Designing a nanobody against a Corynebacterium DUF4259 protein

The target was a DUF4259 domain-containing protein from Corynebacterium, possibly a single domain of it: MSNWDEFIFSEEDNADFLDELADLDGPDIAGALVDAVNVALREEQSGSVDYSVGLCAATVAAIWCGAPFSTATVADDHPFIRAHIGECPANLQEVALQLMDGEMERREDEEDLEAEGLETFVEALS

The starting nanobody, numbered sequentially along its chain, was: QVQLVESGGGLVQAGGTLKLSCAASGSISDALFMAWYRQAPGKQRELVASINLGGRTNYADSVKGRFTISKDNAENTLYLRMNSLKPEDTAVYYCKALAEEDDEFENYWGQGTQVTVSS

The predicted pose of the binder on its target:
């Protein structure tokens, strides 16, 4: 069983998403994260790529809000993750919390036990 | 691995000044994020001030202009200077550090120090 951040960052589509952000500057990265979270908030199917990418973006936002995380290698491969810790924009934090609260509820309702520690990232966004 | 111990809390009259210290037992020079939080009775813990690895600081709106966060890497100590204290600043203040241990980034919390501001 993997930690939440190991689980969400290991998905190939999420790794590709993070790679696409590498060439953007900070404000554009934050905007892309907001967009990905908002797409996921409109998504009706929790198994979709768009939903997963949104959760990935919200996890980055939680890390920017000071969440503990276990994926130092991912943070090294994607320097923007470390670079903006302590600098999470309020609008990103707000939408990321909405998505992550919904995922917490979904996992409880559907008894989804894959990965541990989602609540720690939700706490950082609160 | 990192242990944090707060000090400098106490009872002070409104308008007064306090300086909180958070002494670390391990190196904080590599901490990605250090912060002061506070929790008043019956309220959720809230961020008061933070400083990241690059030295960028952020403050809660309620304390902007009155509180100053700083760190001294040589002394392994985080500080919070609190000026113009108000009764609503009464809370237990906690020090937090986000630091790497064995390829993981963990939060380390102090035990808290009580600040009481009398009117």
């Amino acid at each position: 069983m993997s930690n939440w951040d190991e689980f969400i960052f290991s998905e190939e589509d999420n790794a590709d998403f993070l790679d696409e952000l590498a060439d953007l500057d900070g404000p554009d990265i934050a905007g892309a994260l907001v967009d990905a979270v908002n797409v996921a908030l409109r998504e009706e199917q929790s198994g979709s790529v768009d939903y997963s990418v949104g959760l990935c973006a919200a996890t980055v936002a939680a890390i920017w809000c000071g969440a503990p995380f276990s994926t130092a290698t991912v943070a090294d491969d994607h320097p923007f993750i470390r670079a903006h810790i302590g600098e999470c924009p309020a609008n990103l934090q707000e939408v990321a919390l909405q998505l992550m609260d919904g995922e917490m509820e979904r996992r409880e309702d559907e008894e989804d036990l894959e990965a541990e520690g989602l609540e720690t990232f939700v706490e950082a966004l609160s | 691995q990192v242990q944090l111990v707060e000090s400098g809390g106490g009872l002070v009259q409104a308008g007064g000044t306090l300086k909180l210290s958070c002494a670390a037992s391990g190196s904080i020079s590599d901490a990605l994020f250090m912060a002061w939080y506070r929790q008043a009775p019956g309220k959720q813990r809230e961020l008061v001030a933070s400083i990241n690895l690059g030295g960028r600081t952020n403050y809660a709106d309620s304390v902007k202009g009155r509180f100053t966060i700083s760190k001294d890497n040589a002394e392994n100590t985080l500080y919070l200077r609190m000026n113009s204290l108000k009764p609503e600043d009464t809370a237990v203040y906690y020090c937090k550090a986000l630091a790497e241990e064995d390829d993981e980034f963990e939060n380390y919390w102090g035990q808290g120090t009580q600040v009481t501001v009398s009117s």

Every structure and mutational effect described here was predicted by computer, and none was measured.

We began in the nanobody's CDR3, with asparagine 107 to aspartate, and the variant ranked lower than the starting design. Neither could be placed reliably on the target, so there were no contacts to explain why. The starting design remained the parent, the best design so far.

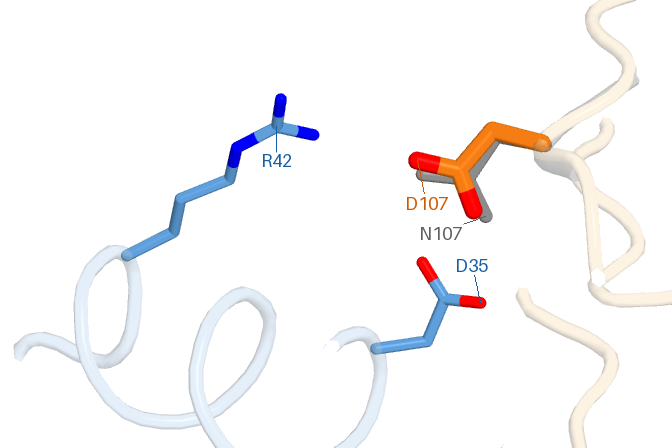
Asparagine 107 to aspartate near target Asp35 and Arg42, with the old binder laid onto the new pose, the old side chain gray, the new one orange and target residues blue. In every panel, a dashed line is a polar contact in that particular model; the description keeps to bonds found in a majority of the models.

Glutamate 100 to isoleucine, also in CDR3, was expected to hurt. It traded a charge for a branched hydrocarbon, but the binding position stayed uncertain and offered no explanation. Glu100 stayed.

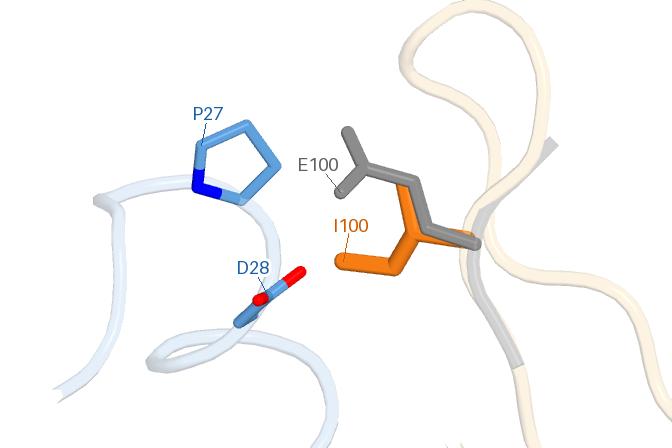
Glutamate 100 to isoleucine near target Pro27 and Asp28, with the old binder laid onto the new pose.

Next came glycine 54 to histidine in CDR2 together with glutamate 104 to threonine in CDR3. This variant ranked higher, and now there was a credible complex to look at. His54 hydrogen-bonded to the backbone of target Ala83, while Thr104 rested against target Ser70. Removing a negative charge may have suited this acidic target, though neither mutation could be credited alone. The pair went into the new parent.

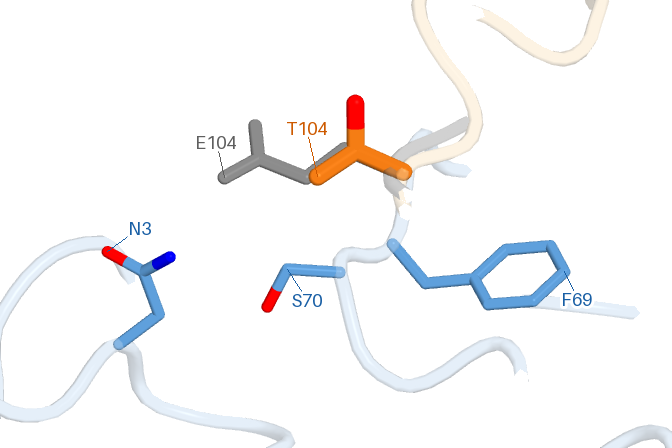
Glutamate 104 to threonine, with target Asn3, Phe69 and Ser70.

Phenylalanine 33 to leucine, in CDR1, was computed to be strongly favorable. The ring had lain against target Gly66, Ile85 and Gly86, whereas leucine kept only Ile85. CDR3 adjusted too: the binder's Asn107 replaced its Lys96 in hydrogen bonding to the target's Gly66 backbone, and binder Leu98 and Asn107 left target Pro68. So the design improved while giving up contacts, perhaps because a smaller side chain let the loops settle more comfortably. Leu33 was carried forward.

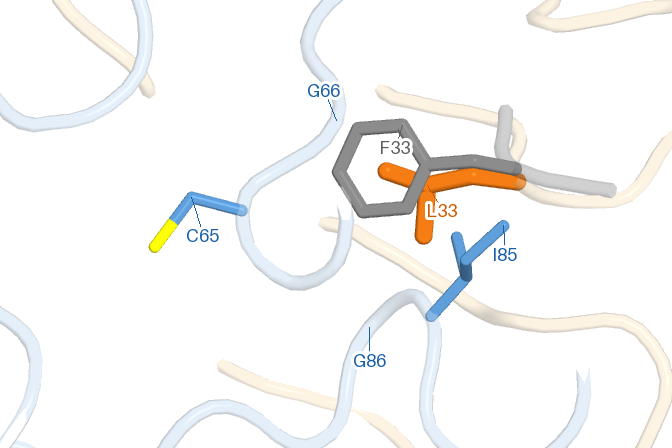
Phenylalanine 33 to leucine, with target Cys65, Gly66, Ile85 and Gly86.

Leucine 98 to phenylalanine with phenylalanine 105 to tryptophan, both in CDR3, ranked far lower. In the parent, Leu98 sat against target Gly66 and Ile85. Phe105 contacted target Phe69, Ala72 and Arg82, and its backbone hydrogen-bonded to that of Phe69. With both side chains enlarged, the complex was no longer predicted with confidence. Crowding was plausible at either position, and neither mutation was kept.

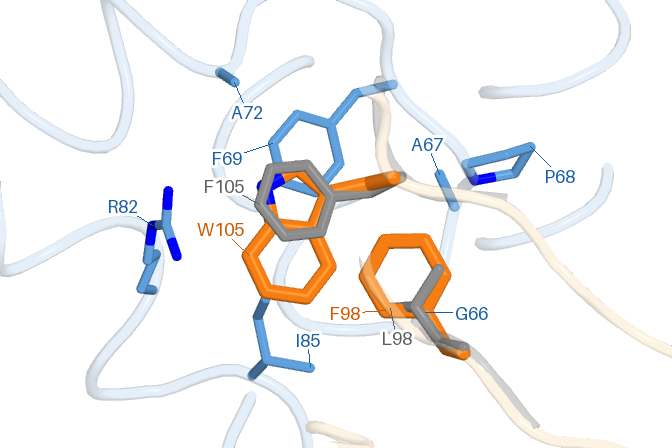
Leucine 98 to phenylalanine and phenylalanine 105 to tryptophan, laid onto the parent's pose, with target Gly66, Ala67, Pro68, Phe69, Ala72, Arg82 and Ile85.

What about phenylalanine 105 to leucine? That was expected to hurt. Leucine preserved the backbone bond and the side-chain contact with target Phe69, but no longer reached Ala72 or Arg82. New contacts from binder Leu98 and Asn107 to target Pro68 apparently did not compensate. A broad, flat ring seemed better suited to spanning this patch, and Phe105 remained.

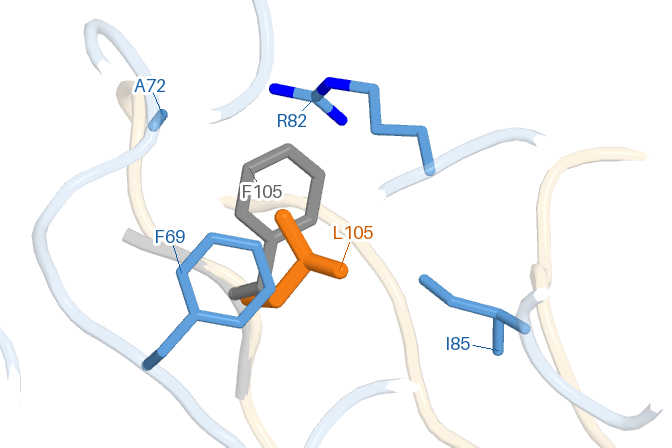
Phenylalanine 105 to leucine, with target Phe69, Ala72, Arg82 and Ile85.

In CDR2, asparagine 52 to glycine was computed to be highly unfavorable. The asparagine had hydrogen-bonded to the backbone of target Ile85 and to target Glu87. Glycine, having no side chain, made no lasting contact, and the bond from binder His54 to target Ala83 disappeared as well. This suggested that Asn52 held the surrounding loop in place, and the parent kept it.

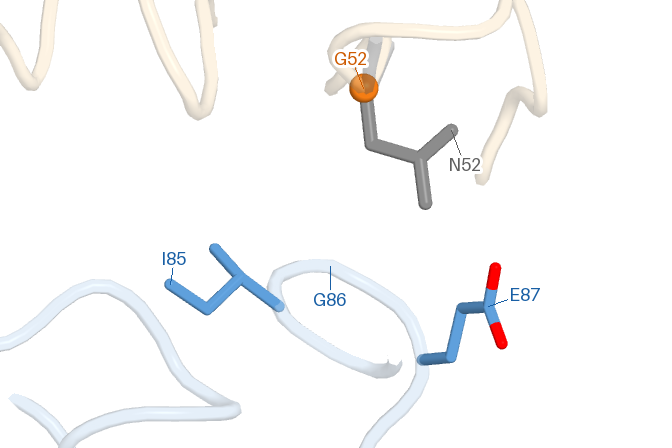
Asparagine 52 to glycine, with target Ile85, Gly86 and Glu87.

Asparagine 107 to aspartate came up again, now in the current parent, and ranked much lower. Asn107 had been hydrogen-bonded to the backbone of target Gly66, but with aspartate the whole arrangement became uncertain. Aspartate cannot normally donate a hydrogen bond, and it would set a negative charge beside a backbone carbonyl. The mutation was again dropped.

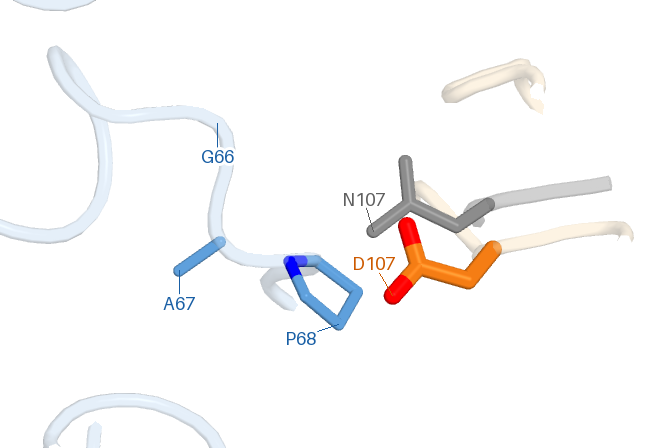
Asparagine 107 to aspartate, with target Gly66, Ala67 and Pro68.

At the same position, asparagine 107 to valine was computed to be about neutral. Valine gave up the hydrogen bond and leaned on target Pro68, while the binder's Lys96 resumed bonding to the target's Gly66 backbone. The asparagine's bond was therefore replaceable, which pointed to charge as aspartate's likelier problem. With no clear gain, the parent stood.

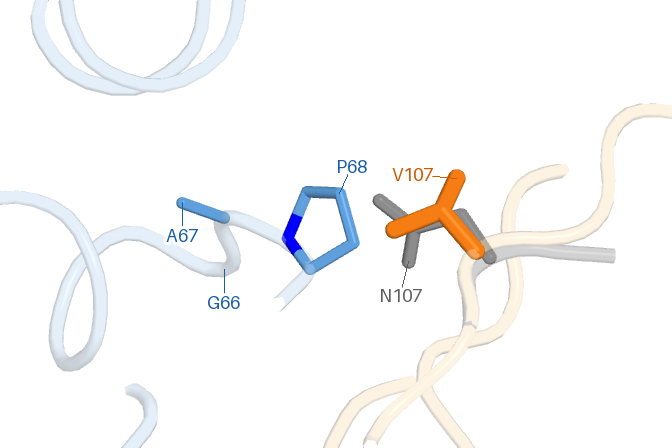
Asparagine 107 to valine, with target Gly66, Ala67 and Pro68.

Leucine 98 to threonine was expected to hurt badly. In place of leucine's contacts with target Gly66 and Ile85, there was no dependable complex at all. Threonine is shorter and more polar, and probably could not cover that nonpolar surface. Leu98 was retained.

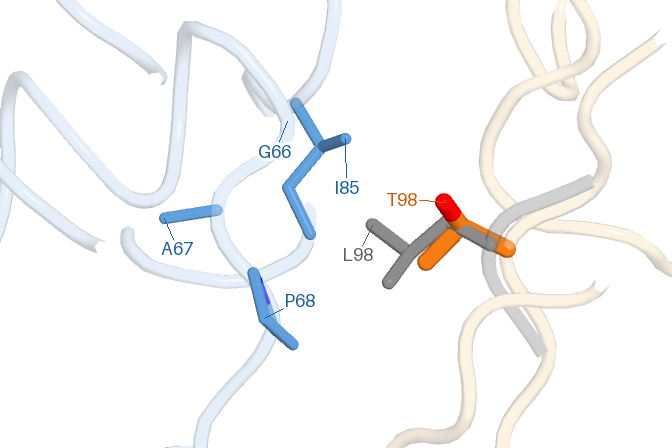
Leucine 98 to threonine, laid onto the parent's pose, with target Gly66, Ala67, Pro68 and Ile85.

Back in CDR1, leucine 32 to tryptophan ranked about level with the parent. Leucine had touched target Ile85, and the larger ring reached Arg82 as well. Meanwhile binder Leu33 lost target Ile85, binder Asn107 exchanged its bond to target Gly66 for contact with Pro68, and binder Glu100 came close to the like-charged target Asp76. Gains and losses may have cancelled, and the mutation was not adopted.

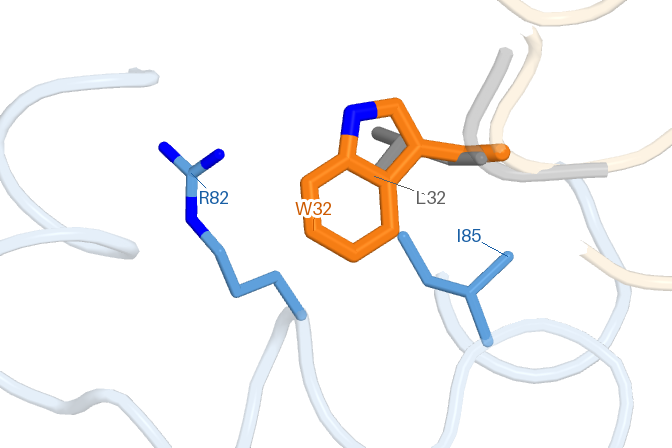
Leucine 32 to tryptophan, with target Arg82 and Ile85.

Histidine 54 to lysine with phenylalanine 105 to tyrosine was expected to make little difference. Lys54 kept the bond to target Ala83 and added a salt bridge to Glu87. Tyr105 held on to target Phe69 and Arg82 and gained a hydrogen bond to the latter, but lost Ala72. New polar contacts often only replace bonds to water, though one mutation could also have offset the other. The parent was unchanged.

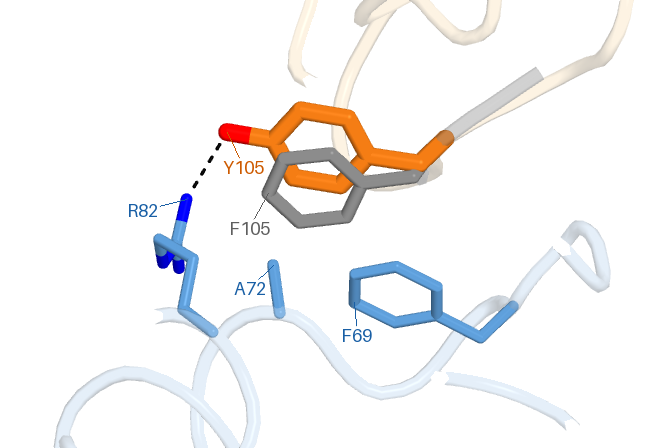
Phenylalanine 105 to tyrosine, with target Phe69, Ala72 and Arg82.

Asparagine 52 to lysine ranked far below the parent. A positive charge near target Glu87 might sound attractive, yet the model could no longer settle on a binding position. The long side chain probably could not reproduce asparagine's short-range bonds to target Ile85 and Glu87, and it was discarded.

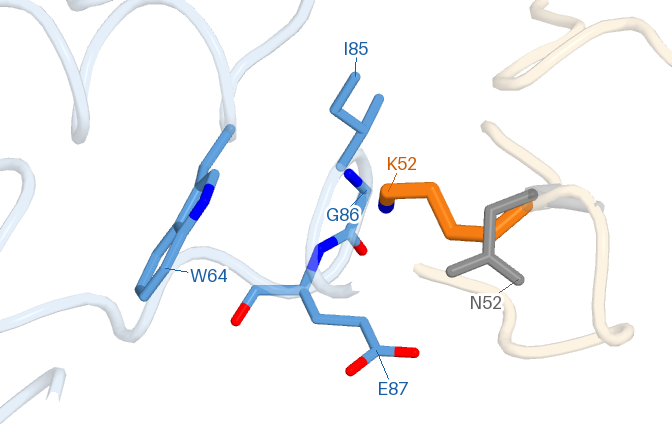
Asparagine 52 to lysine, laid onto the parent's pose, with target Trp64, Ile85, Gly86 and Glu87.

Asparagine 52 to histidine was also computed to be very unfavorable, again without a reliable complex. Histidine can donate and accept hydrogen bonds, but its ring is bulkier and presents them differently. Together with glycine and lysine, this implied that the site needed both the size and the bonding geometry of asparagine, which stayed.

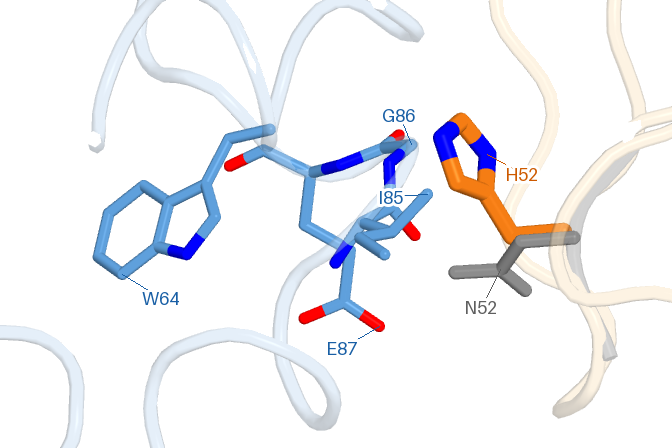
Asparagine 52 to histidine, laid onto the parent's pose, with target Trp64, Ile85, Gly86 and Glu87.

Leucine 32 to glutamine was expected to help. Like tryptophan, glutamine reached target Arg82 in addition to Ile85, and the same shifts followed at binder Leu33 and Asn107. This time binder Leu98 also gained target Pro68, and the close approach of like charges did not appear. A flexible polar side chain may have suited the arginine's surroundings, although the contacts did not fully separate the two outcomes. This variant became the parent.

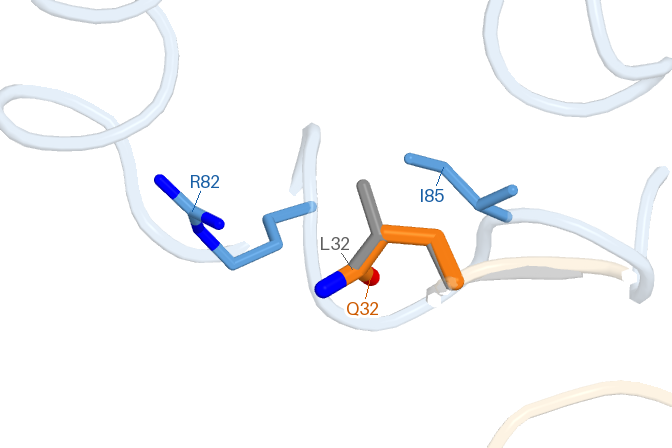
Leucine 32 to glutamine, with target Arg82 and Ile85.

Leucine 33 to tryptophan ranked much lower. In this parent, leucine only grazed target Cys65, Gly66, Ile85 and Gly86, whereas tryptophan pressed against Gly66 and Ile85. As with the original phenylalanine, more contact went with a worse prediction, suggesting too little room for an aromatic ring. Leu33 stayed.

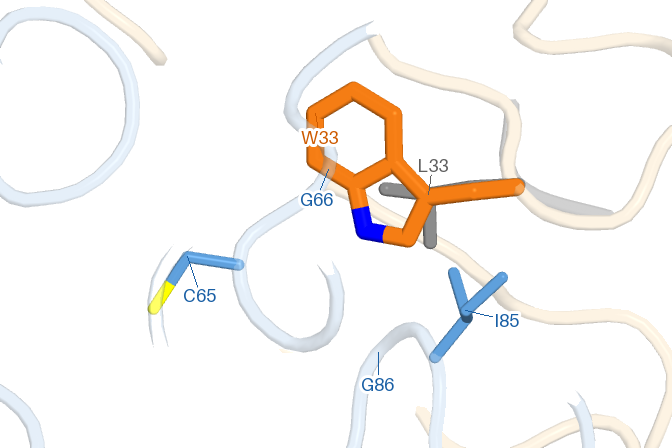
Leucine 33 to tryptophan, with target Cys65, Gly66, Ile85 and Gly86.

Arginine 56 to tyrosine in CDR2, combined with asparagine 107 to valine, was computed to be favorable. Both positions kept their partners, Tyr56 lying against target Glu87 and Val107 against target Pro68. Elsewhere, binder Leu33 gained contact with target Gly86, and binder Leu98 with target Ile85. Valine had been neutral earlier, which hinted at a role for tyrosine, but that was in a different parent, so the credit could not be assigned. Both mutations were kept.

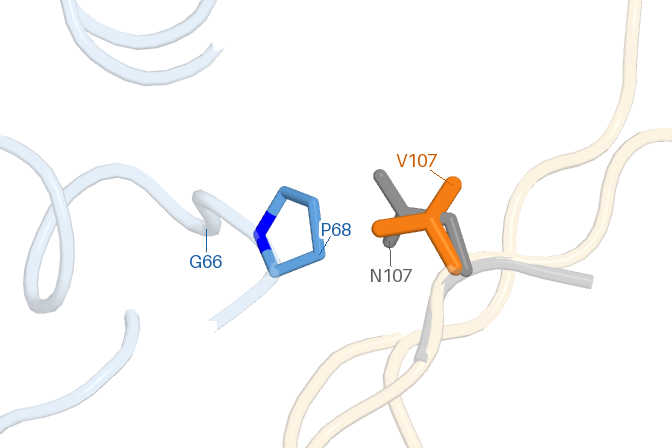
Asparagine 107 to valine, with target Gly66 and Pro68.

That variant was the best overall. It ranked far above the start and had a confidently predicted interface, carrying Gln32, Leu33, His54, Tyr56, Thr104 and Val107 as its mutations: QVQLVESGGGLVQAGGTLKLSCAASGSISDAQLMAWYRQAPGKQRELVASINLHGYTNYADSVKGRFTISKDNAENTLYLRMNSLKPEDTAVYYCKALAEEDDTFEVYWGQGTQVTVSS

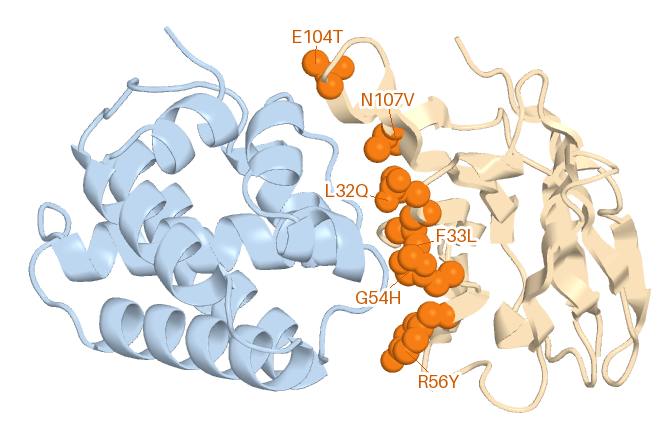
The final complex, with the target pale blue, the binder pale orange and the side chains that differ from the start as orange spheres.

So what did this target want from a binder? The predictions favored gripping two of its loops, Gly66 to Thr71 and Ile85 to Glu87, and the neighboring helical residues, with many hydrogen bonds going to backbone. In CDR2, they favored asparagine at 52, bonding to target Ile85 and Glu87. Beside it, His54 bonded to target Ala83, Asn58 bonded to target Gly86, and Tyr56 lay against target Glu87. In CDR1, they favored glutamine at 32 and a modest aliphatic side chain at 33.

In CDR3, the predictions favored leucine at 98 against target Gly66 and Ile85, phenylalanine at 105 across target Phe69, Ala72 and Arg82, and an uncharged residue at 107 beside target Pro68. In support, binder Lys96 bonded to target Gly66, Asp103 paired its backbone with target Ala72, and Thr104 touched target Ser70. Binder Glu100 formed a salt bridge with target Arg82, despite lying close to Asp76.

The predictions argued against replacing the binder's Asn52, and against an aromatic ring at 33, a small polar residue at 98, leucine at 105, enlarging 98 and 105 together, and a negative charge at 107. Throughout, they favored side chains that fitted their sites over those that simply added contacts.